Q: The target is a DUF2283 domain-containing protein from Hyphomicrobiales: MKTHYDPEADALYLRFADSTVAESEEVRPSVVFDFDAEGRIIAVEILDASEQLASGVHLRAFVAVAA

The starting binder is an antibody Fv: VH: QVQLVQSGAEVKKPGASVKVSCKASGYTDRAYYDHWVRQAPGQGLEWMGYIVSRTGNTKYAQNFQDRVTMTRDTSISTAYMELSRLRSDDTAVYYCARKPFAGDYRYAFAYWGQGTTVTVSS VL: DIVMSQSPSSLSASVGDRVTITCKSSQSVYNENYDLNALAWYQQKPGKSPKLLIYWGSNLASGVPDRFSGSGSGTDFTLTISSLQPEDFATYYCQQSYSPITFGQGTKLEIK

A model of the two together, with the target as the first chain:
Amino acid sequence: MKTHYDPEADALYLRFADSTVAESEEVRPSVVFDFDAEGRIIAVEILDASEQLASGVHLRAFVAVAA
Amino acid sequence: QVQLVQSGAEVKKPGASVKVSCKASGYTDRAYYDHWVRQAPGQGLEWMGYIVSRTGNTKYAQNFQDRVTMTRDTSISTAYMELSRLRSDDTAVYYCARKPFAGDYRYAFAYWGQGTTVTVSS
Amino acid sequence: DIVMSQSPSSLSASVGDRVTITCKSSQSVYNENYDLNALAWYQQKPGKSPKLLIYWGSNLASGVPDRFSGSGSGTDFTLTISSLQPEDFATYYCQQSYSPITFGQGTKLEIK
């Protein structure tokens, strides 16, 4: 799993697979899923991540992996 | 489909400031960076900096650091670039361009404004 | 900053020719976290905004004719036009976004 948190954007991207994005869908406000050609989830983008994620999620841990 | 529409051409004297606007229409549901890129007559593309639409955070190219200010008004989907202490060599076309944080175009500018010509003459 | 060097600075070619433009970066622009090259190619005609042709080094942008292709990885990239058309007369730029954005100096393509 590849992760990227950008504190400047306050956005988190979790990529579960390396497939090319065929389709994307905003499944709720500020949460976007990326799908492959078979309709399987390959990534998620979470906007306003510091405000949307439950307390106890350490966003800085995802910065270290992205670098 | 996102469209970026910029304010009209400006003629300025040396020492003045210019403020260019870039209004987005159409919706994108991803995080994005609004970049500014200029092009002097007959020259290549020169990156000036970006502003993050959601947070207002900025990053400026070193040679513009002390003269450029980028802001935005999220209520009208508009980004602004202001360049102060204008010189004749600031004569250029100024473009806004949008880069998403993620997805297929996250490393590319798929959306460009039409450009704003700024002429600085004595 | 990553310096992007294009070659050639200009060239002349005839309709139907195969054209190759190269772009070399001073550092790798491969992002192993996303398994992609942060490298794009743009076409710009006089008086117009740049138009995205290729993203991720080799992916064709929507609406771009398939005579355009991108190849390469890391530091060495190539834009190819397989059969030049009259509307391909333009200036071409490579661009990296692995670090603060930089553009190549441009390659002006003229028709003989």
């Amino acid at each position: 799993m590849k992760t990227h948190y950008d504190p400047e954007a306050d956005a988190l991207y979790l990529r579960f697979a390396d497939s090319t994005v065929a389709e994307s869908e905003e499944v709720r406000p500020s949460v976007v899923f990326d799908f492959d050609a078979e309709g399987r989830i390959i990534a998620v983008e979470i906007l306003d991540a510091s405000e949307q994620l439950a307390s106890g999620v350490h966003l800085r841990a995802f910065v270290a992996v992205a670098a | 489909q996102v469209q970026l529409v910029q304010s009209g051409a400006e003629v300025k004297k040396p020492g003045a400031s210019v403020k260019v606007s870039c209004k987005a229409s159409g919706y994108t549901d991803r995080a994005y960076y609004d970049h500014w890129v200029r092009q002097a007559p007959g020259q290549g593309l020169e990156w000036m900096g970006y502003i993050v639409s959601r947070t207002g955070n900025t990053k400026y190219a070193q040679n513009f650091q002390d003269r450029v200010t980028m802001t935005r008004d999220t209520s009208i989907s508009t980004a602004y670039m202001e360049l102060s202490r204008l010189r004749s060599d600031d004569t250029a076309v100024y473009y806004c361009a949008r880069k998403p944080f993620a997805g297929d175009y996250r490393y590319a500018f798929a959306y460009w404004g039409q450009g704003t010509t700024v002429t600085v003459s004595s | 900053d990553i310096v992007m060097s294009q070659s050639p600075s200009s060239l002349s070619a005839s309709v139907g020719d195969r054209v190759t433009i190269t772009c070399k970066s001073s550092q790798s622009v491969y992002n192993e976290n996303y398994d992609l090259n942060a490298l794009a190619w743009y076409q710009q005609k006089p008086g117009k905004s740049p138009k995205l042709l290729i993203y991720w080094g080799s992916n064709l942008a929507s609406g771009v004719p398939d005579r355009f292709s991108g190849s390469g990885s890391g530091t060495d990239f190539t834009l190819t036009i397989s059969s030049l058309q009259p509307e391909d007369f333009a200036t071409y730029y490579c661009q990296q976004s692995y670090s603060p954005i930089t553009f190549g100096q441009g390659t002006k393509l003229e028709i003989k």

Where do they meet?

A: Mostly along the target's strands, where acidic Asp6, Asp34 and Glu45 accompany His4, Tyr13 and Arg15. All three heavy-chain CDR loops take part, as does CDR-L1. Binder residues carry H: or L: for heavy or light, numbered sequentially along each chain; target residues have no prefix. All structures and outcomes here are computed predictions, untested by experiment.

Q: H:Asp29 lies against Glu26, and the L:Glu32 backbone hydrogen-bonds to Lys2. Is H:Asp29→Pro/L:Glu32→Ser an improvement or a regression?

A: A predicted improvement, so this becomes the parent sequence, the base for further mutants. H:Pro29 still touches Glu26, while L:Ser32 makes no lasting contact. Removing repulsion from Glu26 may help, though the two mutations are not separated.

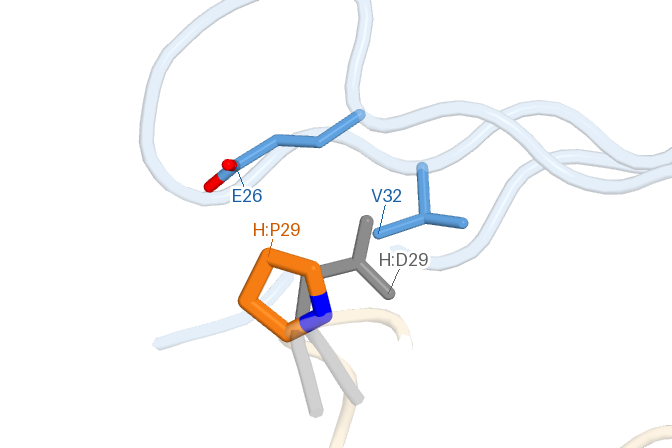
H:Asp29→Pro beside Glu26 and Val32, with the old side chain gray, the new one orange and target residues blue. Dashes in these pictures mark polar contacts in a single prediction; a bond that most other predictions lack is treated as absent in the text.

Q: H:Asn57 in CDR-H2 hydrogen-bonds to the Glu8 backbone. How does H:Asn57→Lys alter recognition?

A: Modelled recognition improves, and the mutation is carried forward. Lysine rests against Glu8 without that bond; its positive charge probably suits the acidic neighbour.

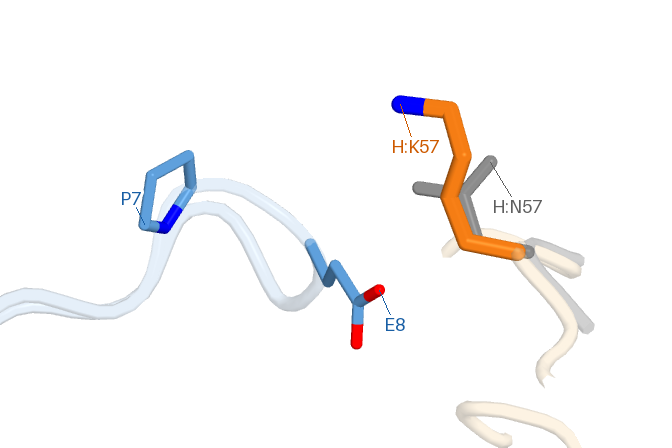
H:Asn57→Lys with Pro7 and Glu8.

Q: L:Asn33 grazes Lys2, Ala64 and Val65. Is L:Asn33→Gly an upgrade?

A: No, it is predicted to be a large downgrade and is dropped. No reliable binding pose emerges. Such light contacts don't explain the loss, though glycine may loosen CDR-L1.

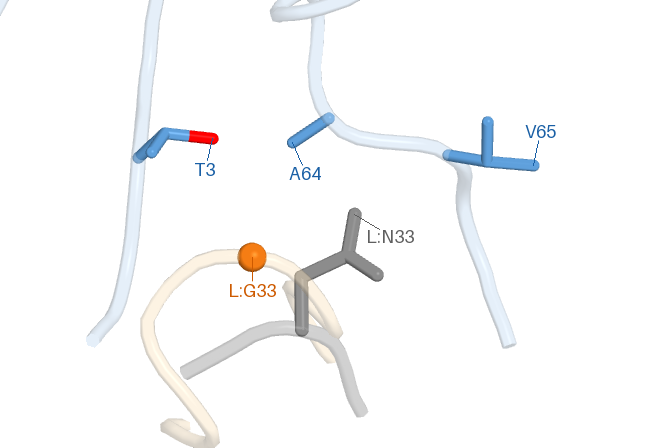
L:Asn33→Gly with Thr3, Ala64 and Val65.

Q: H:Lys57 touches Glu8, and H:Ala102 in CDR-H3 touches Tyr13. Does H:Lys57→Asn/H:Ala102→Gly improve binding or set it back?

A: It improves predicted binding, and both are kept. H:Asn57 regains its bond to Glu8. H:Gly102 only brushes Tyr13 and Glu45, but the H:Gly103 backbone now bonds to Tyr13. This design differs from the first mutant only by H:Gly102, so the glycine earns the credit, perhaps by letting the loop settle closer.

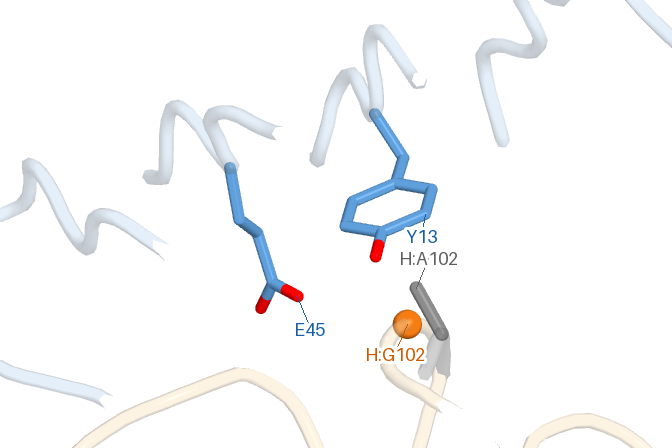
H:Ala102→Gly with Tyr13 and Glu45.

Q: H:Tyr50 hydrogen-bonds to Glu8, and L:Asn31 skims Val65 and Ala66. What does H:Tyr50→Phe/L:Asn31→Asp do to recognition?

A: Computed recognition is about unchanged, and the parent sequence stays. Neither new residue holds a contact. Phenylalanine lacks the hydroxyl that bonds to Glu8, yet the pair shows no clear cost.

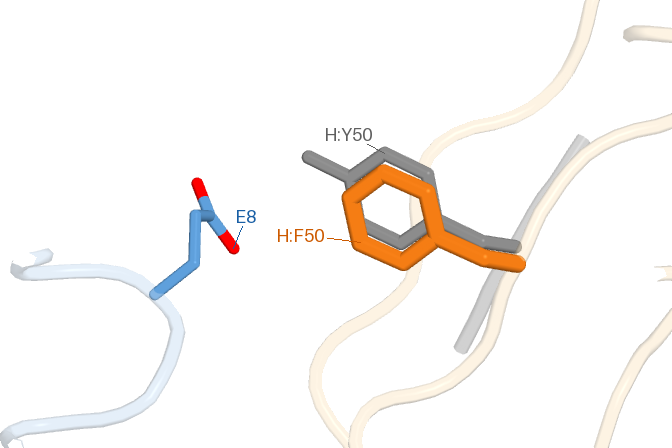
H:Tyr50→Phe with Glu8.

Q: H:Phe101 nestles among His4, Asp6, Ala11, Leu12, Tyr13 and Glu45, while H:Tyr107 hydrogen-bonds to His4. Is H:Phe101→Ile/H:Tyr107→Ile an upgrade?

A: No, predicted binding falls sharply, and neither is kept. The binder cannot be placed with confidence. Isoleucine may fill the broad phenylalanine site poorly, but either mutation could be responsible.

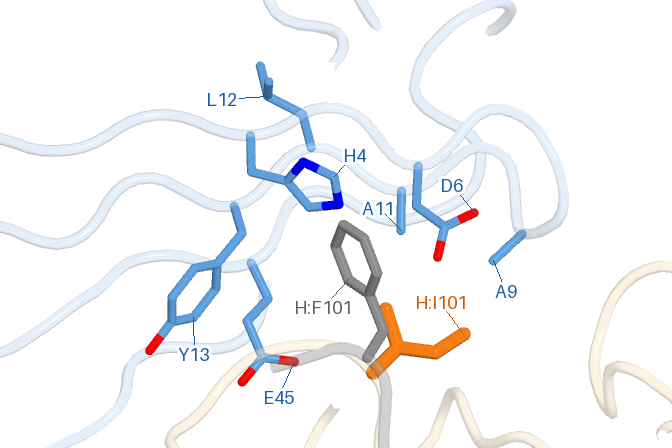
H:Phe101→Ile with His4, Asp6, Ala11, Leu12, Tyr13 and Glu45.

Q: H:Asp104 forms a salt bridge with Arg15 and bonds to the Val21 backbone. Is H:Asp104→Leu an improvement or a regression?

A: A large predicted regression, so aspartate stays. The binder adopts a different pose, where leucine has no stable partner. It can supply neither polar interaction, and these probably anchor CDR-H3.

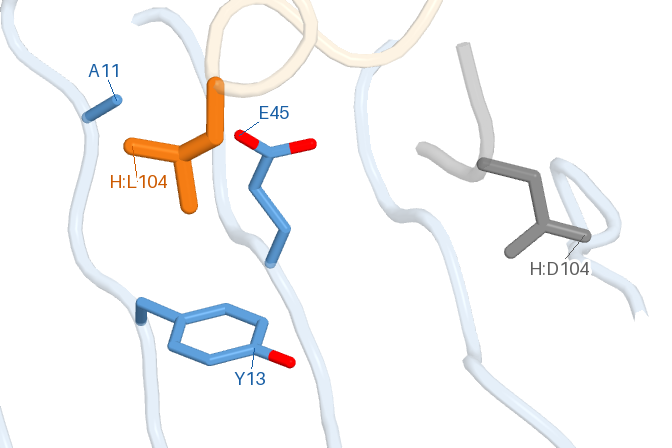
H:Asp104→Leu with Ala11, Tyr13 and Glu45, the old binder laid onto the new pose.

Q: Returning to H:Tyr50 and its bond to Glu8, how does H:Tyr50→Phe alone alter recognition?

A: Predicted recognition worsens greatly, so tyrosine remains. There is no dependable pose, which suggests that the hydroxyl matters. L:Asn31→Asp apparently offsets the loss in the earlier pair, but the contacts don't show how.

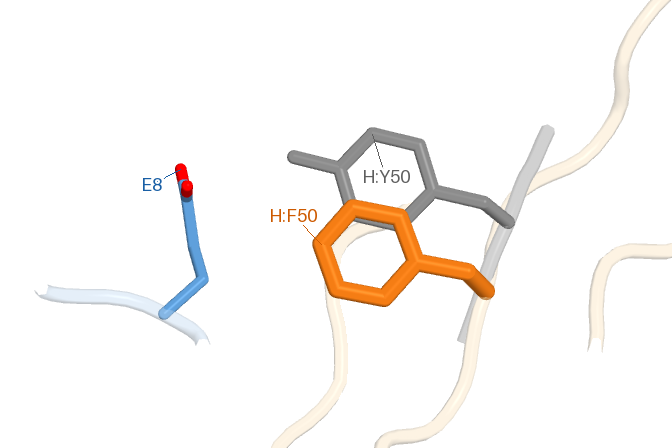
H:Tyr50→Phe beside Glu8.

Q: H:Arg106 leans on Tyr13, close to the target's Arg15. Is H:Arg106→Met an upgrade?

A: Yes, it's a predicted upgrade and the new parent sequence. Methionine keeps the Tyr13 contact, while L:Tyr34 gains packing against Thr3 and Tyr13 and a bond to the His4 backbone. A long, neutral side chain likely preserves the fit without repelling Arg15.

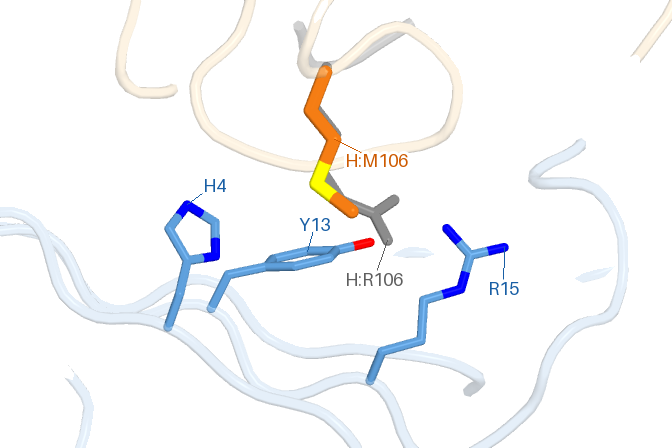
H:Arg106→Met with His4, Tyr13 and Arg15.

Q: H:Phe101 occupies its site around Ala11, and the H:Gly103 backbone bonds to Tyr13. Does H:Phe101→Ile/H:Gly103→Gln improve binding or set it back?

A: It sets expected binding far back and is discarded. No trustworthy pose results. Both mutants containing H:Ile101 fare badly, which points toward the lost ring without isolating it; glutamine could also crowd the loop.

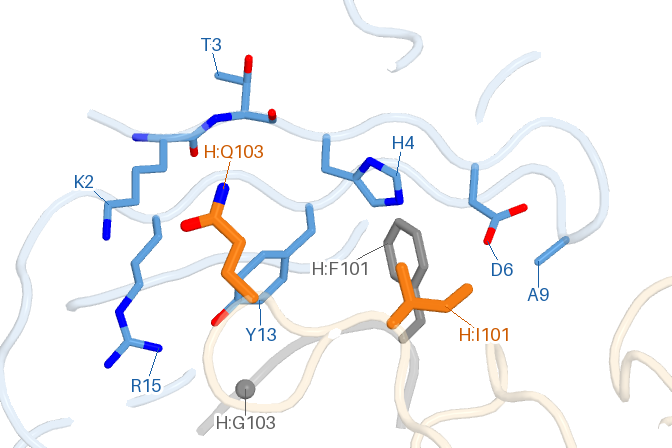
H:Phe101→Ile/H:Gly103→Gln with His4, Asp6, Tyr13 and Arg15.

Q: H:Arg30 in CDR-H1 forms salt bridges with Asp34 and Glu45, bonds to Ser24 and lies against Val32. How does H:Arg30→Trp alter recognition?

A: Modelled recognition is far worse, so arginine stays. Tryptophan merely grazes Ser24, Val32 and Glu45. New hydrogen bonds appear elsewhere, to Arg15 and Val65, but presumably cannot make up for the lost charge pairing.

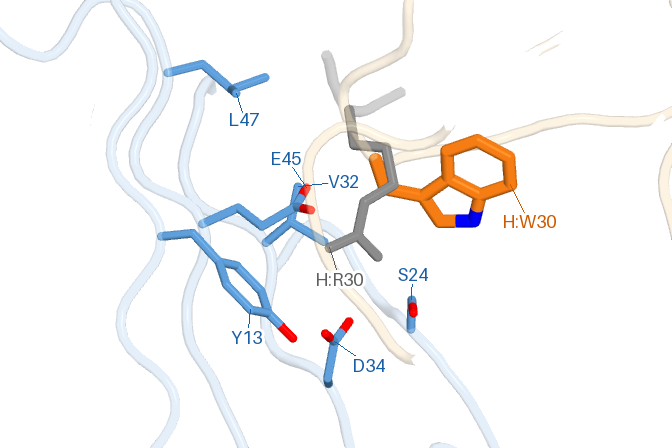
H:Arg30→Trp with Ser24, Val32, Asp34 and Glu45.

Q: H:Pro29 rests on Glu26. Is H:Pro29→Leu an upgrade?

A: No, it's a predicted downgrade and is not kept. Leucine reaches Ser24 and Val32, while H:Arg30 loses its packing against Val32 and Glu45, and H:Gly102 loses a backbone bond to Glu45. Proline's rigidity may help position the neighbouring arginine.

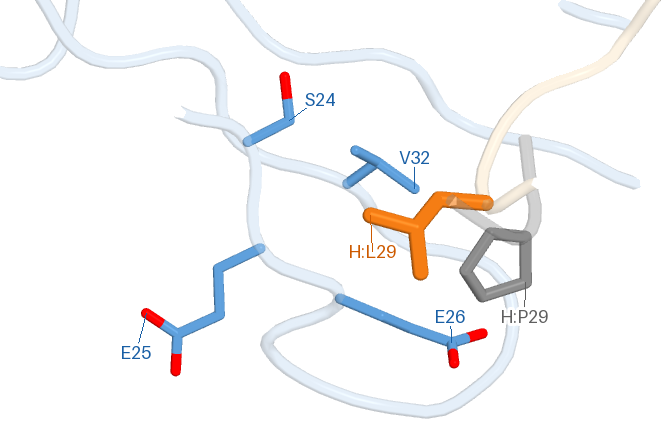
H:Pro29→Leu with Ser24, Glu26 and Val32.

Q: H:Thr28 sits against Ser24, and H:Tyr107 now only brushes His4. Is H:Thr28→Val/H:Tyr107→Trp an improvement or a regression?

A: Neither; predicted binding is on par, and the parent sequence stands. Valine touches Ser24 and Val32, and tryptophan meets Ala67. Valine resembles threonine in shape, and contact with the target's terminal residue may be worth little.

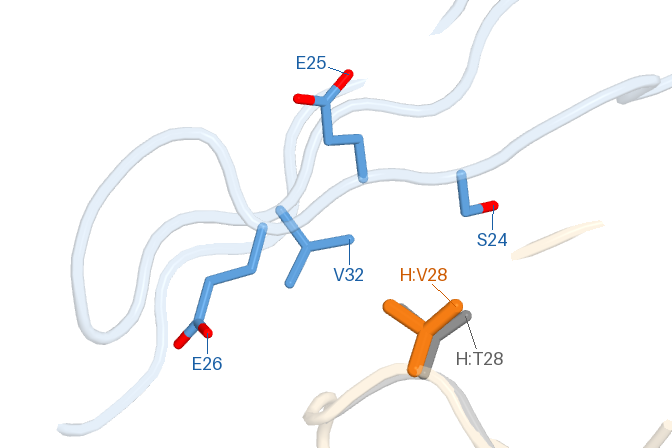
H:Thr28→Val with Ser24, Glu26 and Val32.

Q: H:Tyr107 has that faint His4 contact, and L:Ser99 in CDR-L3 has no regular partner. How does H:Tyr107→Ala/L:Ser99→Thr affect recognition?

A: Computed recognition is essentially unchanged, and neither is adopted. Alanine skims Ala67, threonine stays unengaged, and L:Tyr34 loses its recently gained contacts. The H:Tyr107 ring seems dispensable in this setting.

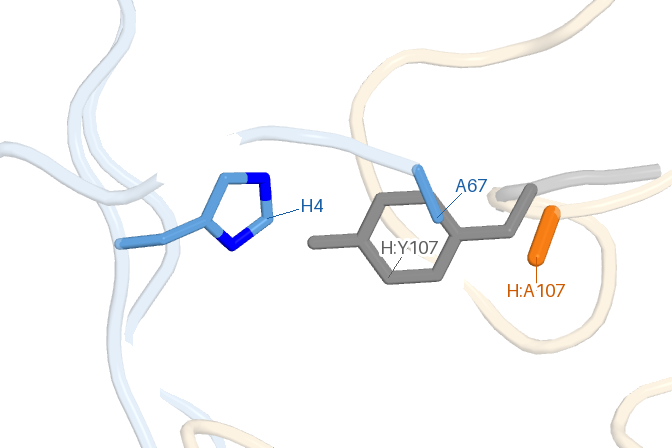
H:Tyr107→Ala with His4 and Ala67.

Q: H:Arg30 pairs with Asp34 and Glu45. Is H:Arg30→Ile an upgrade?

A: No, it's a steep predicted downgrade and is set aside. Isoleucine touches Glu26 and Val32, but the salt bridges vanish, as do the bonds from H:Ala31 to Glu45 and H:Tyr50 to Glu8. As with tryptophan, hydrophobic bulk seems a poor substitute for positive charge.

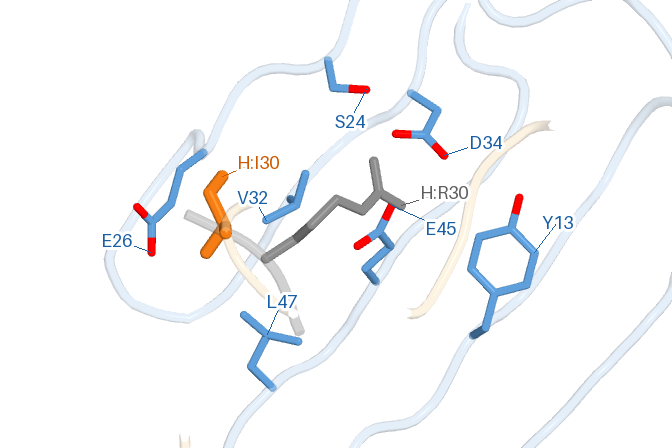
H:Arg30→Ile with Glu26, Val32, Asp34 and Glu45.

Q: L:Ser99 makes no sustained contact. Does L:Ser99→Asn improve binding or set it back?

A: Neither; expected binding is level, so serine stays. Asparagine just reaches Ala66, probably too lightly to matter.

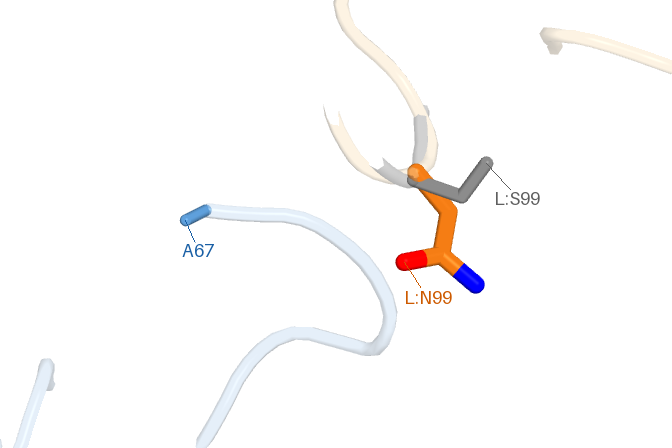
L:Ser99→Asn with Ala67.

Q: H:Thr28 contacts Ser24. How does H:Thr28→Ser alter recognition?

A: Predicted recognition worsens, and threonine is retained. Serine loses hold of the target, and although H:Tyr27 gains a bond to Glu26, those from H:Tyr50 to Glu8 and L:Tyr34 to the His4 backbone disappear. Since valine is tolerated in a paired mutant, threonine's branched shape may matter more than its hydroxyl.

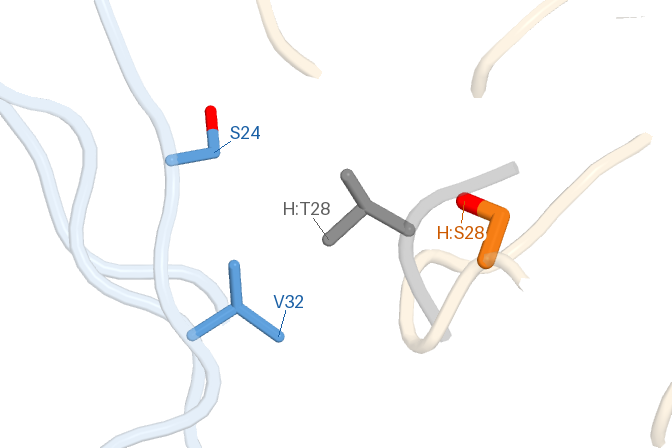
H:Thr28→Ser with Ser24 and Val32.

Q: Which design ranks best overall?

A: The one carrying H:Asp29→Pro/H:Ala102→Gly/H:Arg106→Met/L:Glu32→Ser. It is predicted to bind far better than the start, with a confidently modelled interface. Its sequence is: VH: QVQLVQSGAEVKKPGASVKVSCKASGYTPRAYYDHWVRQAPGQGLEWMGYIVSRTGNTKYAQNFQDRVTMTRDTSISTAYMELSRLRSDDTAVYYCARKPFGGDYMYAFAYWGQGTTVTVSS VL: DIVMSQSPSSLSASVGDRVTITCKSSQSVYNSNYDLNALAWYQQKPGKSPKLLIYWGSNLASGVPDRFSGSGSGTDFTLTISSLQPEDFATYYCQQSYSPITFGQGTKLEIK

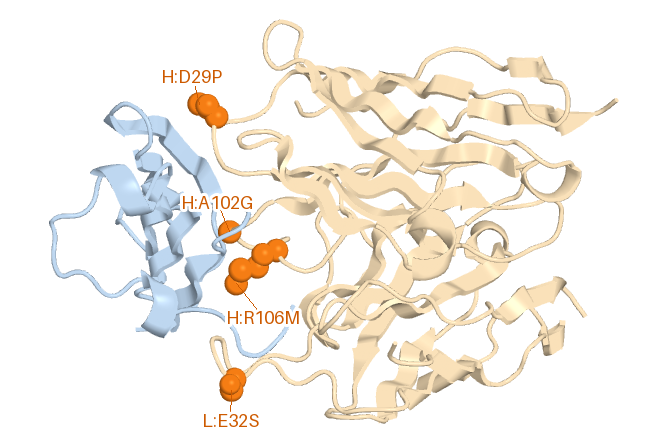
The whole final complex, with the target pale blue, the binder pale orange and side chains that differ from the start as orange spheres.

Q: What does this target want from a binder?

A: The predictions favor charges matched to each patch: H:Arg30 against Asp34 and Glu45, H:Asp104 against Arg15, and neutral H:Met106 on Tyr13, near that same arginine. They favor tyrosine at H:50 for Glu8 and, less cleanly, an aromatic ring at H:101. Loop shape appears to count too, with a branched residue at H:28, proline at H:29, glycine at H:102 and asparagine at L:33. H:Arg54 pairs with Asp48, and L:Tyr34 lies along Lys2 to His4, though neither is varied.

The predictions disfavor hydrophobic replacements for H:Arg30 or H:Asp104, like charges facing each other, and glycine at L:33. H:107 and L:99 look tolerant, with no expected gain from the substitutions tried.